The target was a helix-turn-helix domain from Frankia.

Target sequence: MKEWTDADIRRLPAVVDLVTAGEILGIGRTQSYRLAKAGKFPVKILRIGSRYKVPTSLIRRHLSVDETSIEDA

Starting nanobody sequence: QVQLQESGGGLVQPGGSLRLSCAASGRINSINILGWFRQAPGKGREFVASIQWRSGRTDYTDSVKGRFTISRDNAKNTMYLQMNNLKPEDTATYYCARLRNYYDLRSERSYDHWGQGTQVTVSS

Co-folded model of the target and the binder:
């Protein structure tokens, strides 16, 4: 299982598929689709045709990747 | 390959204070959330508090708000739980763990890398 880091998440393209978003959030493929269908996935998702796409800016916000603290610097 | 170890438990009188420590061996990723859970005899493990490592953002179960403070020291790779105004119902084994699944942040099933636990007993 990949250990996703702050740096990895900053390098993501603007949009990722549902399975990749799930991997970042520690959610398996089956549960990711179940949550997406139920409208309960932790990050807002877009439905484009028959596919789910997840804006990576929303993933970064959810994980506080964009936040900077003087104490962290 | 993170390992977590709790310390700082003990016996205190009602109204007393304790500070628990959770020392991590290995890297805590900036996006990680670490949490404290507790388990009283004969009961399930319940969420107490969590902290996001980079942001310092916290969450507390209602019964400990205003009495418990979670914090972290990145330089020492250690999370703390300051417990003030302790009550008999706070008696439990306290565990720290790392969040794995970001769907349900308070569920014990969402956490891994559990420590061995430290006993807190609040008694007259």
């Amino acid at each position: 299982m990949k250990e996703w880091t702050d740096a990895d998440i900053r390098r993501l393209p603007a949009v990722v598929d549902l399975v990749t978003a799930g991997e970042i959030l520690g959610i398996g493929r089956t549960q990711s689709y179940r949550l997406a269908k139920a409208g309960k996935f932790p990050v807002k998702i877009l439905r484009i045709g028959s596919r789910y796409k997840v804006p990576t800016s929303l993933i970064r916000r959810h994980l506080s990747v964009d936040e900077t603290s003087i104490e962290d610097a | 390959q993170v390992q977590l170890q709790e310390s700082g438990g003990g016996l205190v009188q009602p109204g007393g204070s304790l500070r628990l420590s959770c020392a991590a061996s290995g890297r805590i990723n900036s996006i990680n959330i670490l949490g404290w859970f507790r388990q009283a005899p004969g009961k399930g493990r319940e969420f107490v508090a969590s902290i996001q490592w980079r942001s310092g953002r916290t969450d507390y179960t209602d019964s400990v708000k205003g009495r418990f403070t979670i914090s972290r020291d990145n330089a020492k790779n250690t999370m703390y739980l300051q417990m003030n105004n302790l009550k008999p119902e706070d008696t439990a084994t306290y565990y720290c763990a790392r969040l794995r699944n970001y769907y349900d942040l308070r569920s014990e099933r969402s956490y891994d890398h559990w420590g061995q636990g430290t006993q807190v007993t609040v008694s007259s």

Every structure and outcome here was predicted, and none was measured.

On a quick pass, Q52Y seemed to hurt predicted binding. In the binder's CDR2, Gln52 had hydrogen-bonded to the target's Ser64 and the backbone of its Leu63. A bulky, rigid tyrosine probably could not reproduce those bonds, though the variant gave no reliable pose to inspect. The starting design remained the parent sequence.

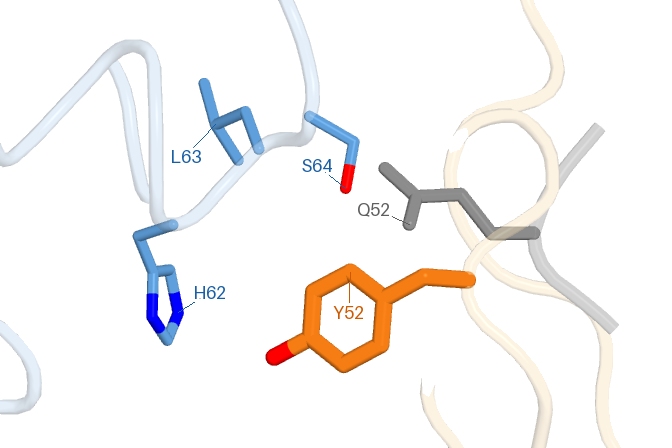
Q52Y is shown beside target His62, Leu63 and Ser64, with the old side chain gray, the new one orange and target residues blue. Only one of the repeated predictions is pictured each time, with dashes for its possible hydrogen bonds; a bond that most other predictions lack is treated as absent in the text.

Following R100G, the modelled complex showed impaired binding. The binder's Arg100, in CDR3, had only grazed target Leu25 and Gly26, so its contacts did not explain the loss. Glycine may have made the loop too flexible.

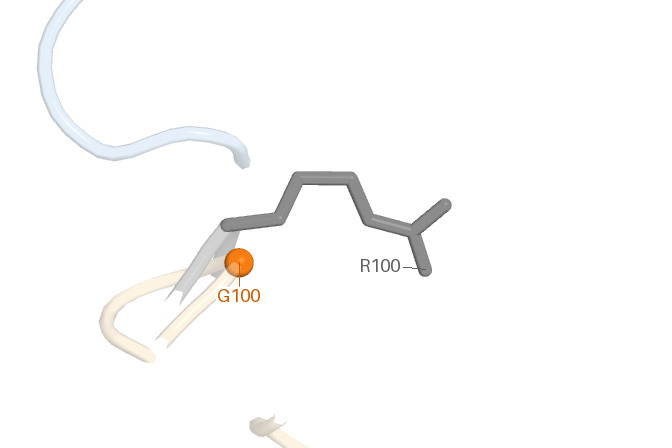
R100G is shown with no target residue near enough to draw.

Q52S against the parent sequence gave the parent a large advantage in predicted binding. Serine is polar, but was probably too short to reach target Leu63 and Ser64. Together with the tyrosine result, this suggested that glutamine's length and shape mattered.

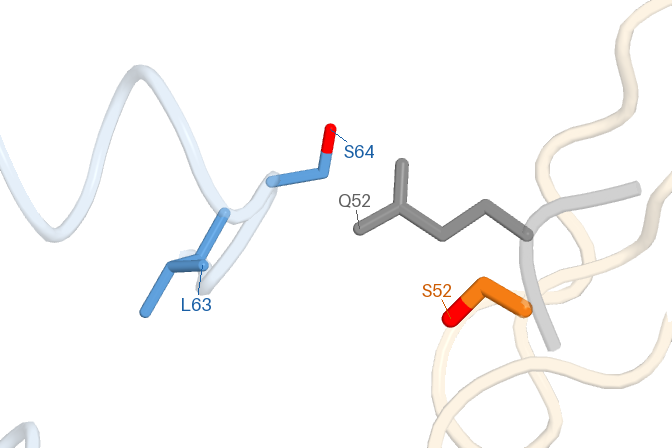
Q52S is shown beside target Leu63 and Ser64.

With R54K/R100D included, the binder was expected to fall far short of the parent sequence. Its CDR2 residue Arg54 had formed a salt bridge with target Asp6 and a hydrogen bond to the backbone of target Glu67, while lying near the target's like-charged Arg10. Lysine kept that positive charge, whereas aspartate reversed the charge at binder position 100. Their effects could not be separated.

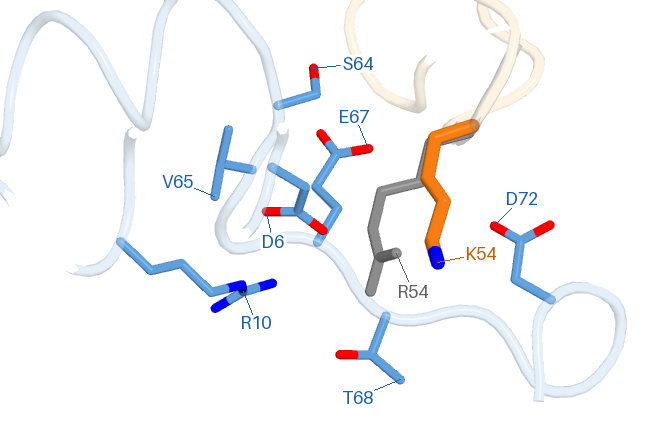
R54K is overlaid on the parent's pose near target Asp6, Arg10 and Glu67.

A quick look at S55G suggested weaker predicted binding. The binder's Ser55, in CDR2, had only brushed target Ser64 and Glu67. So little contact was at stake that added backbone freedom seemed a likelier cause.

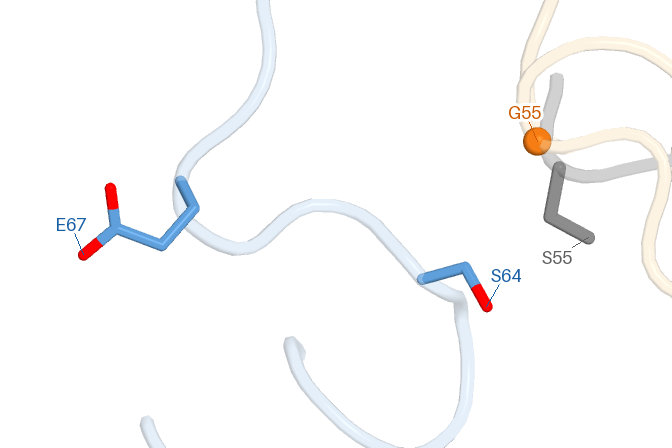
S55G is shown beside target Ser64 and Glu67.

After I31G, the complex showed severely impaired binding in the prediction. Ile31, in the binder's CDR1, had rested against target Asp6, Ile9 and Leu63. Removing its branched hydrocarbon side chain presumably left this partly hydrophobic patch uncovered.

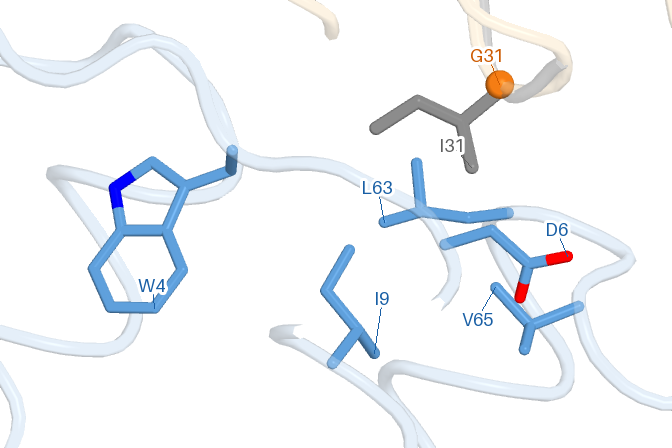
I31G is overlaid on the parent's pose near target Asp6, Ile9 and Leu63.

Between R98Y/Y102A and the parent sequence, computed binding strongly favored the parent. In CDR3, Arg98 had made a salt bridge with target Glu3, while Tyr102 had packed against target Leu25 and Leu63 and shared a backbone hydrogen bond with that Leu25. The variant gave up both a charge and a packing ring, and either loss could have mattered.

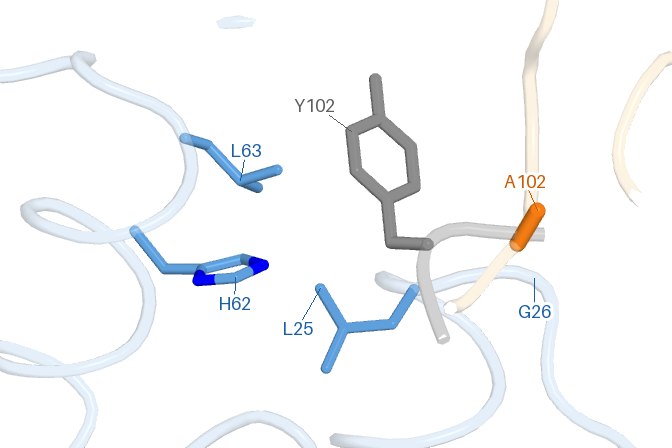
Y102A is overlaid on the parent's pose near target Leu25 and Leu63.

As long as it carried N29F/R57Y, the binder was predicted to underperform the parent sequence badly. Asn29 in CDR1 had hydrogen-bonded to the backbone of target Trp4 and leaned on target Thr5. Arg57 in CDR2 had made a hydrogen bond to target Ser64 and a salt bridge with target Glu67. Aromatic rings were plausibly poor substitutes in these polar roles.

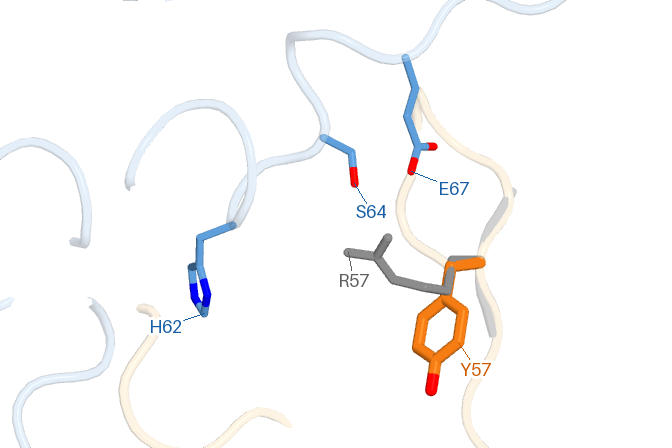
R57Y is overlaid on the parent's pose near target Ser64 and Glu67.

On a quick pass, R57S/Y103P seemed to hurt predicted binding greatly. Serine lacked the charge to pair with target Glu67, and proline removed the CDR3 ring that had lain against target Leu35 and Lys40. Proline may also have bent the loop, but neither mutation could be singled out.

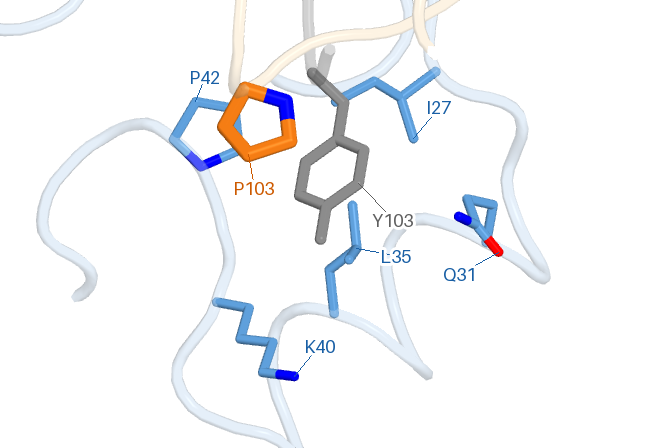
Y103P is shown beside target Leu35 and Lys40.

Following R54S/N101P, modelled binding was much weaker. Serine could not keep the salt bridge from binder position 54 to target Asp6. In CDR3, Asn101 had hydrogen-bonded to the target's Gln31 and Gly26 backbone, which proline's side chain cannot do. Polar contacts in both loops were therefore probably disrupted.

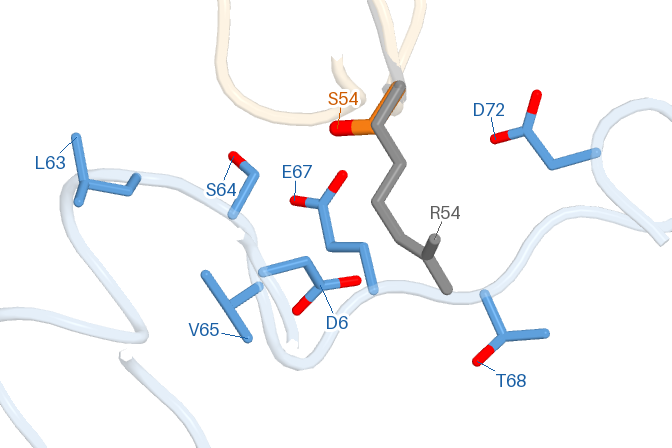
R54S is overlaid on the parent's pose near target Asp6 and Glu67.

N29P/Y102D versus the parent sequence left the parent far ahead in predicted binding. Proline removed the CDR1 amide near target Trp4, and aspartate put a charge where the binder's Tyr102 had met target Leu25 and Leu63. Burying a charge beside leucines is usually costly, although its share of this loss was unknown.

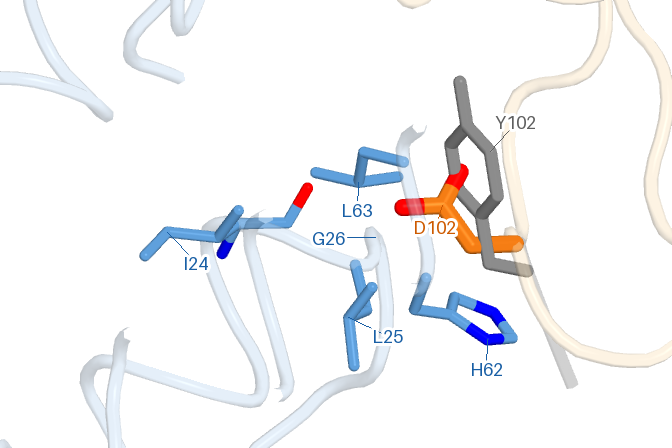
Y102D is overlaid on the parent's pose near target Leu25 and Leu63.

With Y103E in place, the binder was expected to bind far less well than the parent sequence. Glutamate could in principle have paired with target Lys40. The result suggested that target Leu35 and the hydrocarbon stem of that lysine were better served by a broad ring.

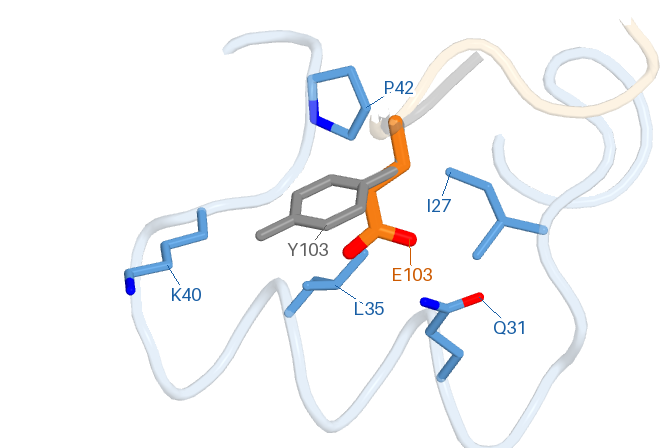
Y103E is overlaid on the parent's pose near target Leu35 and Lys40.

A brief check of R57P/R100D pointed to a large drop in predicted binding. Proline could not replace the bonds from the binder's Arg57 to target Ser64 and Glu67. Aspartate again reversed a CDR3 charge close to target Leu25 and Gly26, but its own contribution stayed unclear.

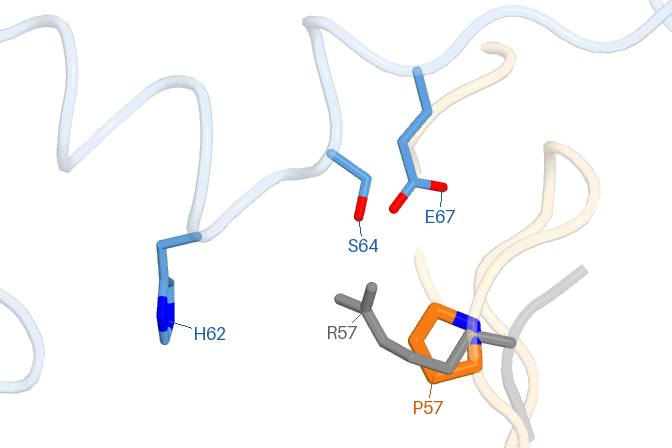
R57P is overlaid on the parent's pose near target Ser64 and Glu67.

Following R98S, the complex showed greatly impaired computed binding. This mutation isolated the binder's Arg98, previously changed only in a pair, and implied that its salt bridge with target Glu3 was an important anchor.

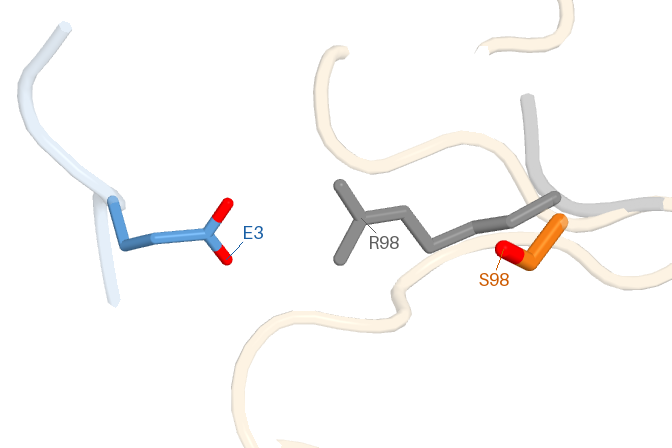
R98S is overlaid on the parent's pose near target Glu3.

Set against S55P/R57F, the parent sequence held a wide lead in predicted binding. Phenylalanine offered neither charge nor side-chain hydrogen bonds to target Glu67 and Ser64, and proline may have strained CDR2. Like every variant before it, this one could not be placed on the target with confidence and was not carried forward.

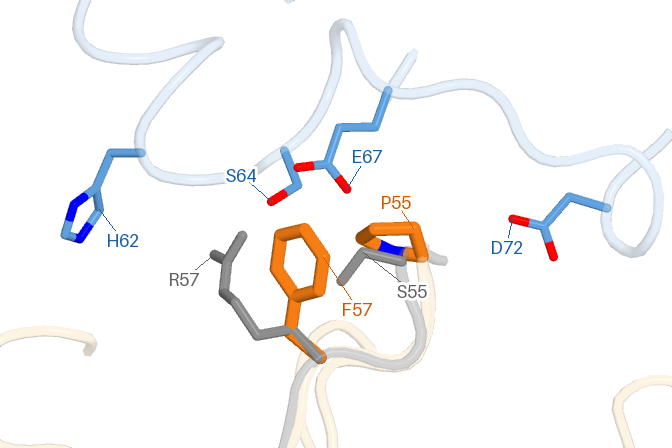
S55P/R57F is overlaid on the parent's pose near target Ser64 and Glu67.

With R54K/S55T included, the binder was predicted to outbind the parent sequence. Its Lys54 kept the salt bridge with target Asp6 and the hydrogen bond to the target's Glu67 backbone, and still lay near target Arg10. It added packing against target Ser69 and hydrogen bonds involving backbone atoms with target Val65, Ser69 and Ile70. The binder's Thr55, a methyl group larger than serine, settled against target Glu67.

Elsewhere, the binder's framework residue Arg72 gained a salt bridge with target Glu71, and its Asn101 gained packing on target Gly26. The improvement plausibly came from a closer fit to the target's C-terminal loop. R54K had fared badly alongside R100D, and neither new mutation was tested alone, so the credit belonged to the pair. This variant became the parent sequence.

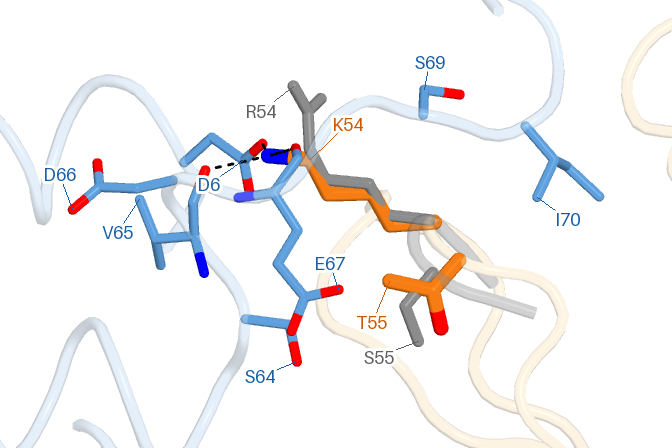
R54K/S55T is shown beside target Asp6, Val65, Glu67, Ser69 and Ile70.

On a quick pass, T55G seemed to hurt predicted binding severely relative to the new parent sequence. No dependable pose emerged, but glycine removed the side chain that had rested on target Glu67 and may have loosened CDR2. Threonine was kept.

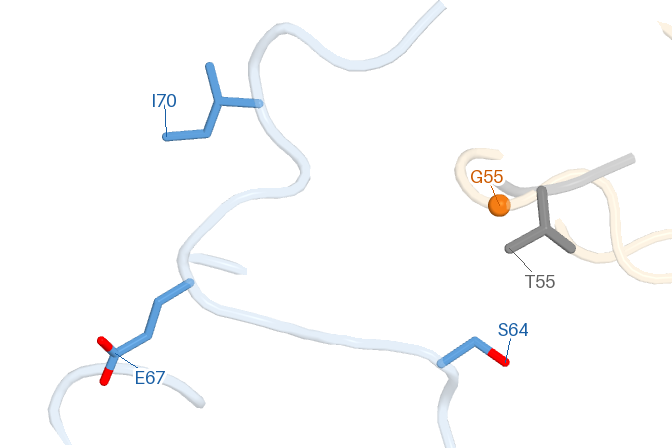
T55G is shown beside target Ser64, Glu67 and Ile70.

Following R57Y, modelled binding was sharply impaired and the pose was uncertain. Made alone this time, the mutation suggested that tyrosine's hydroxyl could not stand in for a charged group engaging both target Ser64 and Glu67. The binder retained Arg57.

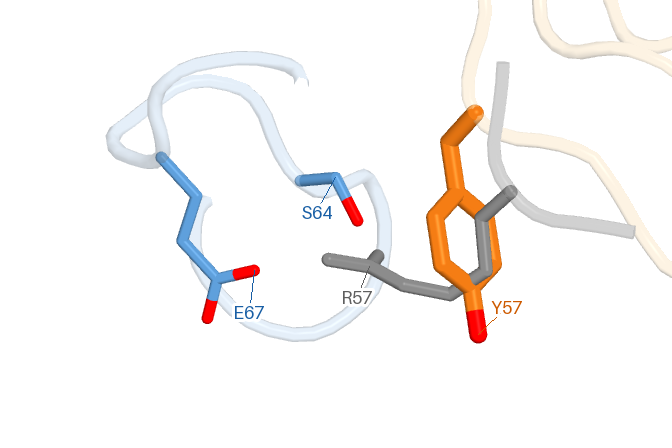
R57Y is shown beside target Ser64 and Glu67.

Y102H against the parent sequence gave the variant a large advantage in predicted binding. In CDR3, His102 preserved the backbone hydrogen bond and packing with target Leu25. It traded packing on target Leu63 for packing and a hydrogen bond with target His62. The smaller ring, with its nitrogen atoms, apparently combined surface contact with a well-placed polar bond, whereas alanine and aspartate had offered no ring. The gain came even though the binder's Ser30 lost a hydrogen bond to target Asp6, and the mutation was kept.

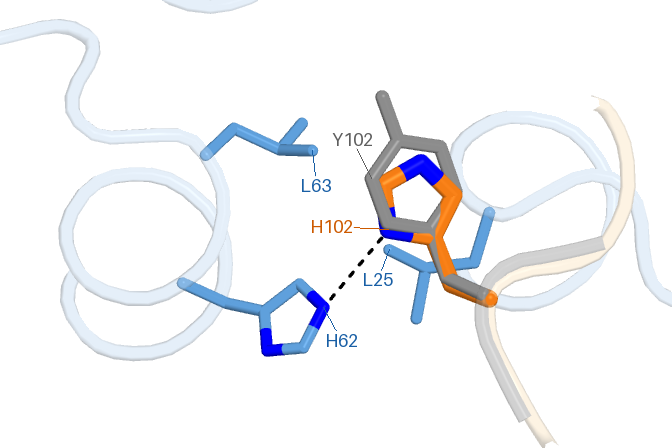
Y102H is shown beside target Leu25, His62 and Leu63.

The best design overall carried R54K/S55T/Y102H. It had a confidently modelled interface and was predicted to bind far better than the starting nanobody.

Final sequence: QVQLQESGGGLVQPGGSLRLSCAASGRINSINILGWFRQAPGKGREFVASIQWKTGRTDYTDSVKGRFTISRDNAKNTMYLQMNNLKPEDTATYYCARLRNHYDLRSERSYDHWGQGTQVTVSS

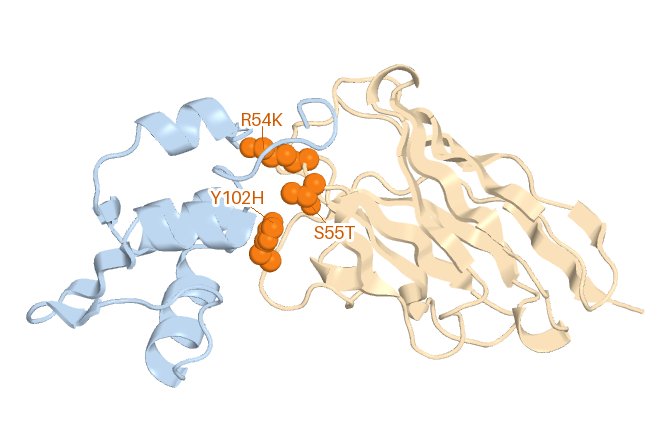
The whole final complex is shown with the target pale blue, the binder pale orange and the R54K/S55T/Y102H side chains as orange spheres.

Against this target, the predictions favored positive binder side chains facing acidic target residues: Lys54 with Asp6, Arg57 with Glu67, Arg72 with Glu71 and Arg98 with Glu3. Along the target's C-terminal loop, they preferred the binder's Lys54 and Thr55 together, with Gln52 reaching target Ser64. Packing came from the binder's branched Ile31, finally against target Trp4 and Asp6, and its aromatic Tyr103 against target Leu35 and Lys40. In CDR3, Asn101 supplied an amide for target Gln31, and a compact polar ring at position 102 suited target Leu25 and His62.

The predictions disfavored glycine at binder positions 31, 55 and 100, serine or tyrosine at 52, loss of arginine at 57 or 98, and glutamate at 103. Variants with a new loop proline or aspartate also fared poorly, although each carried a second mutation. The favored changes were modest ones that kept a residue's chemical character while adding contacts.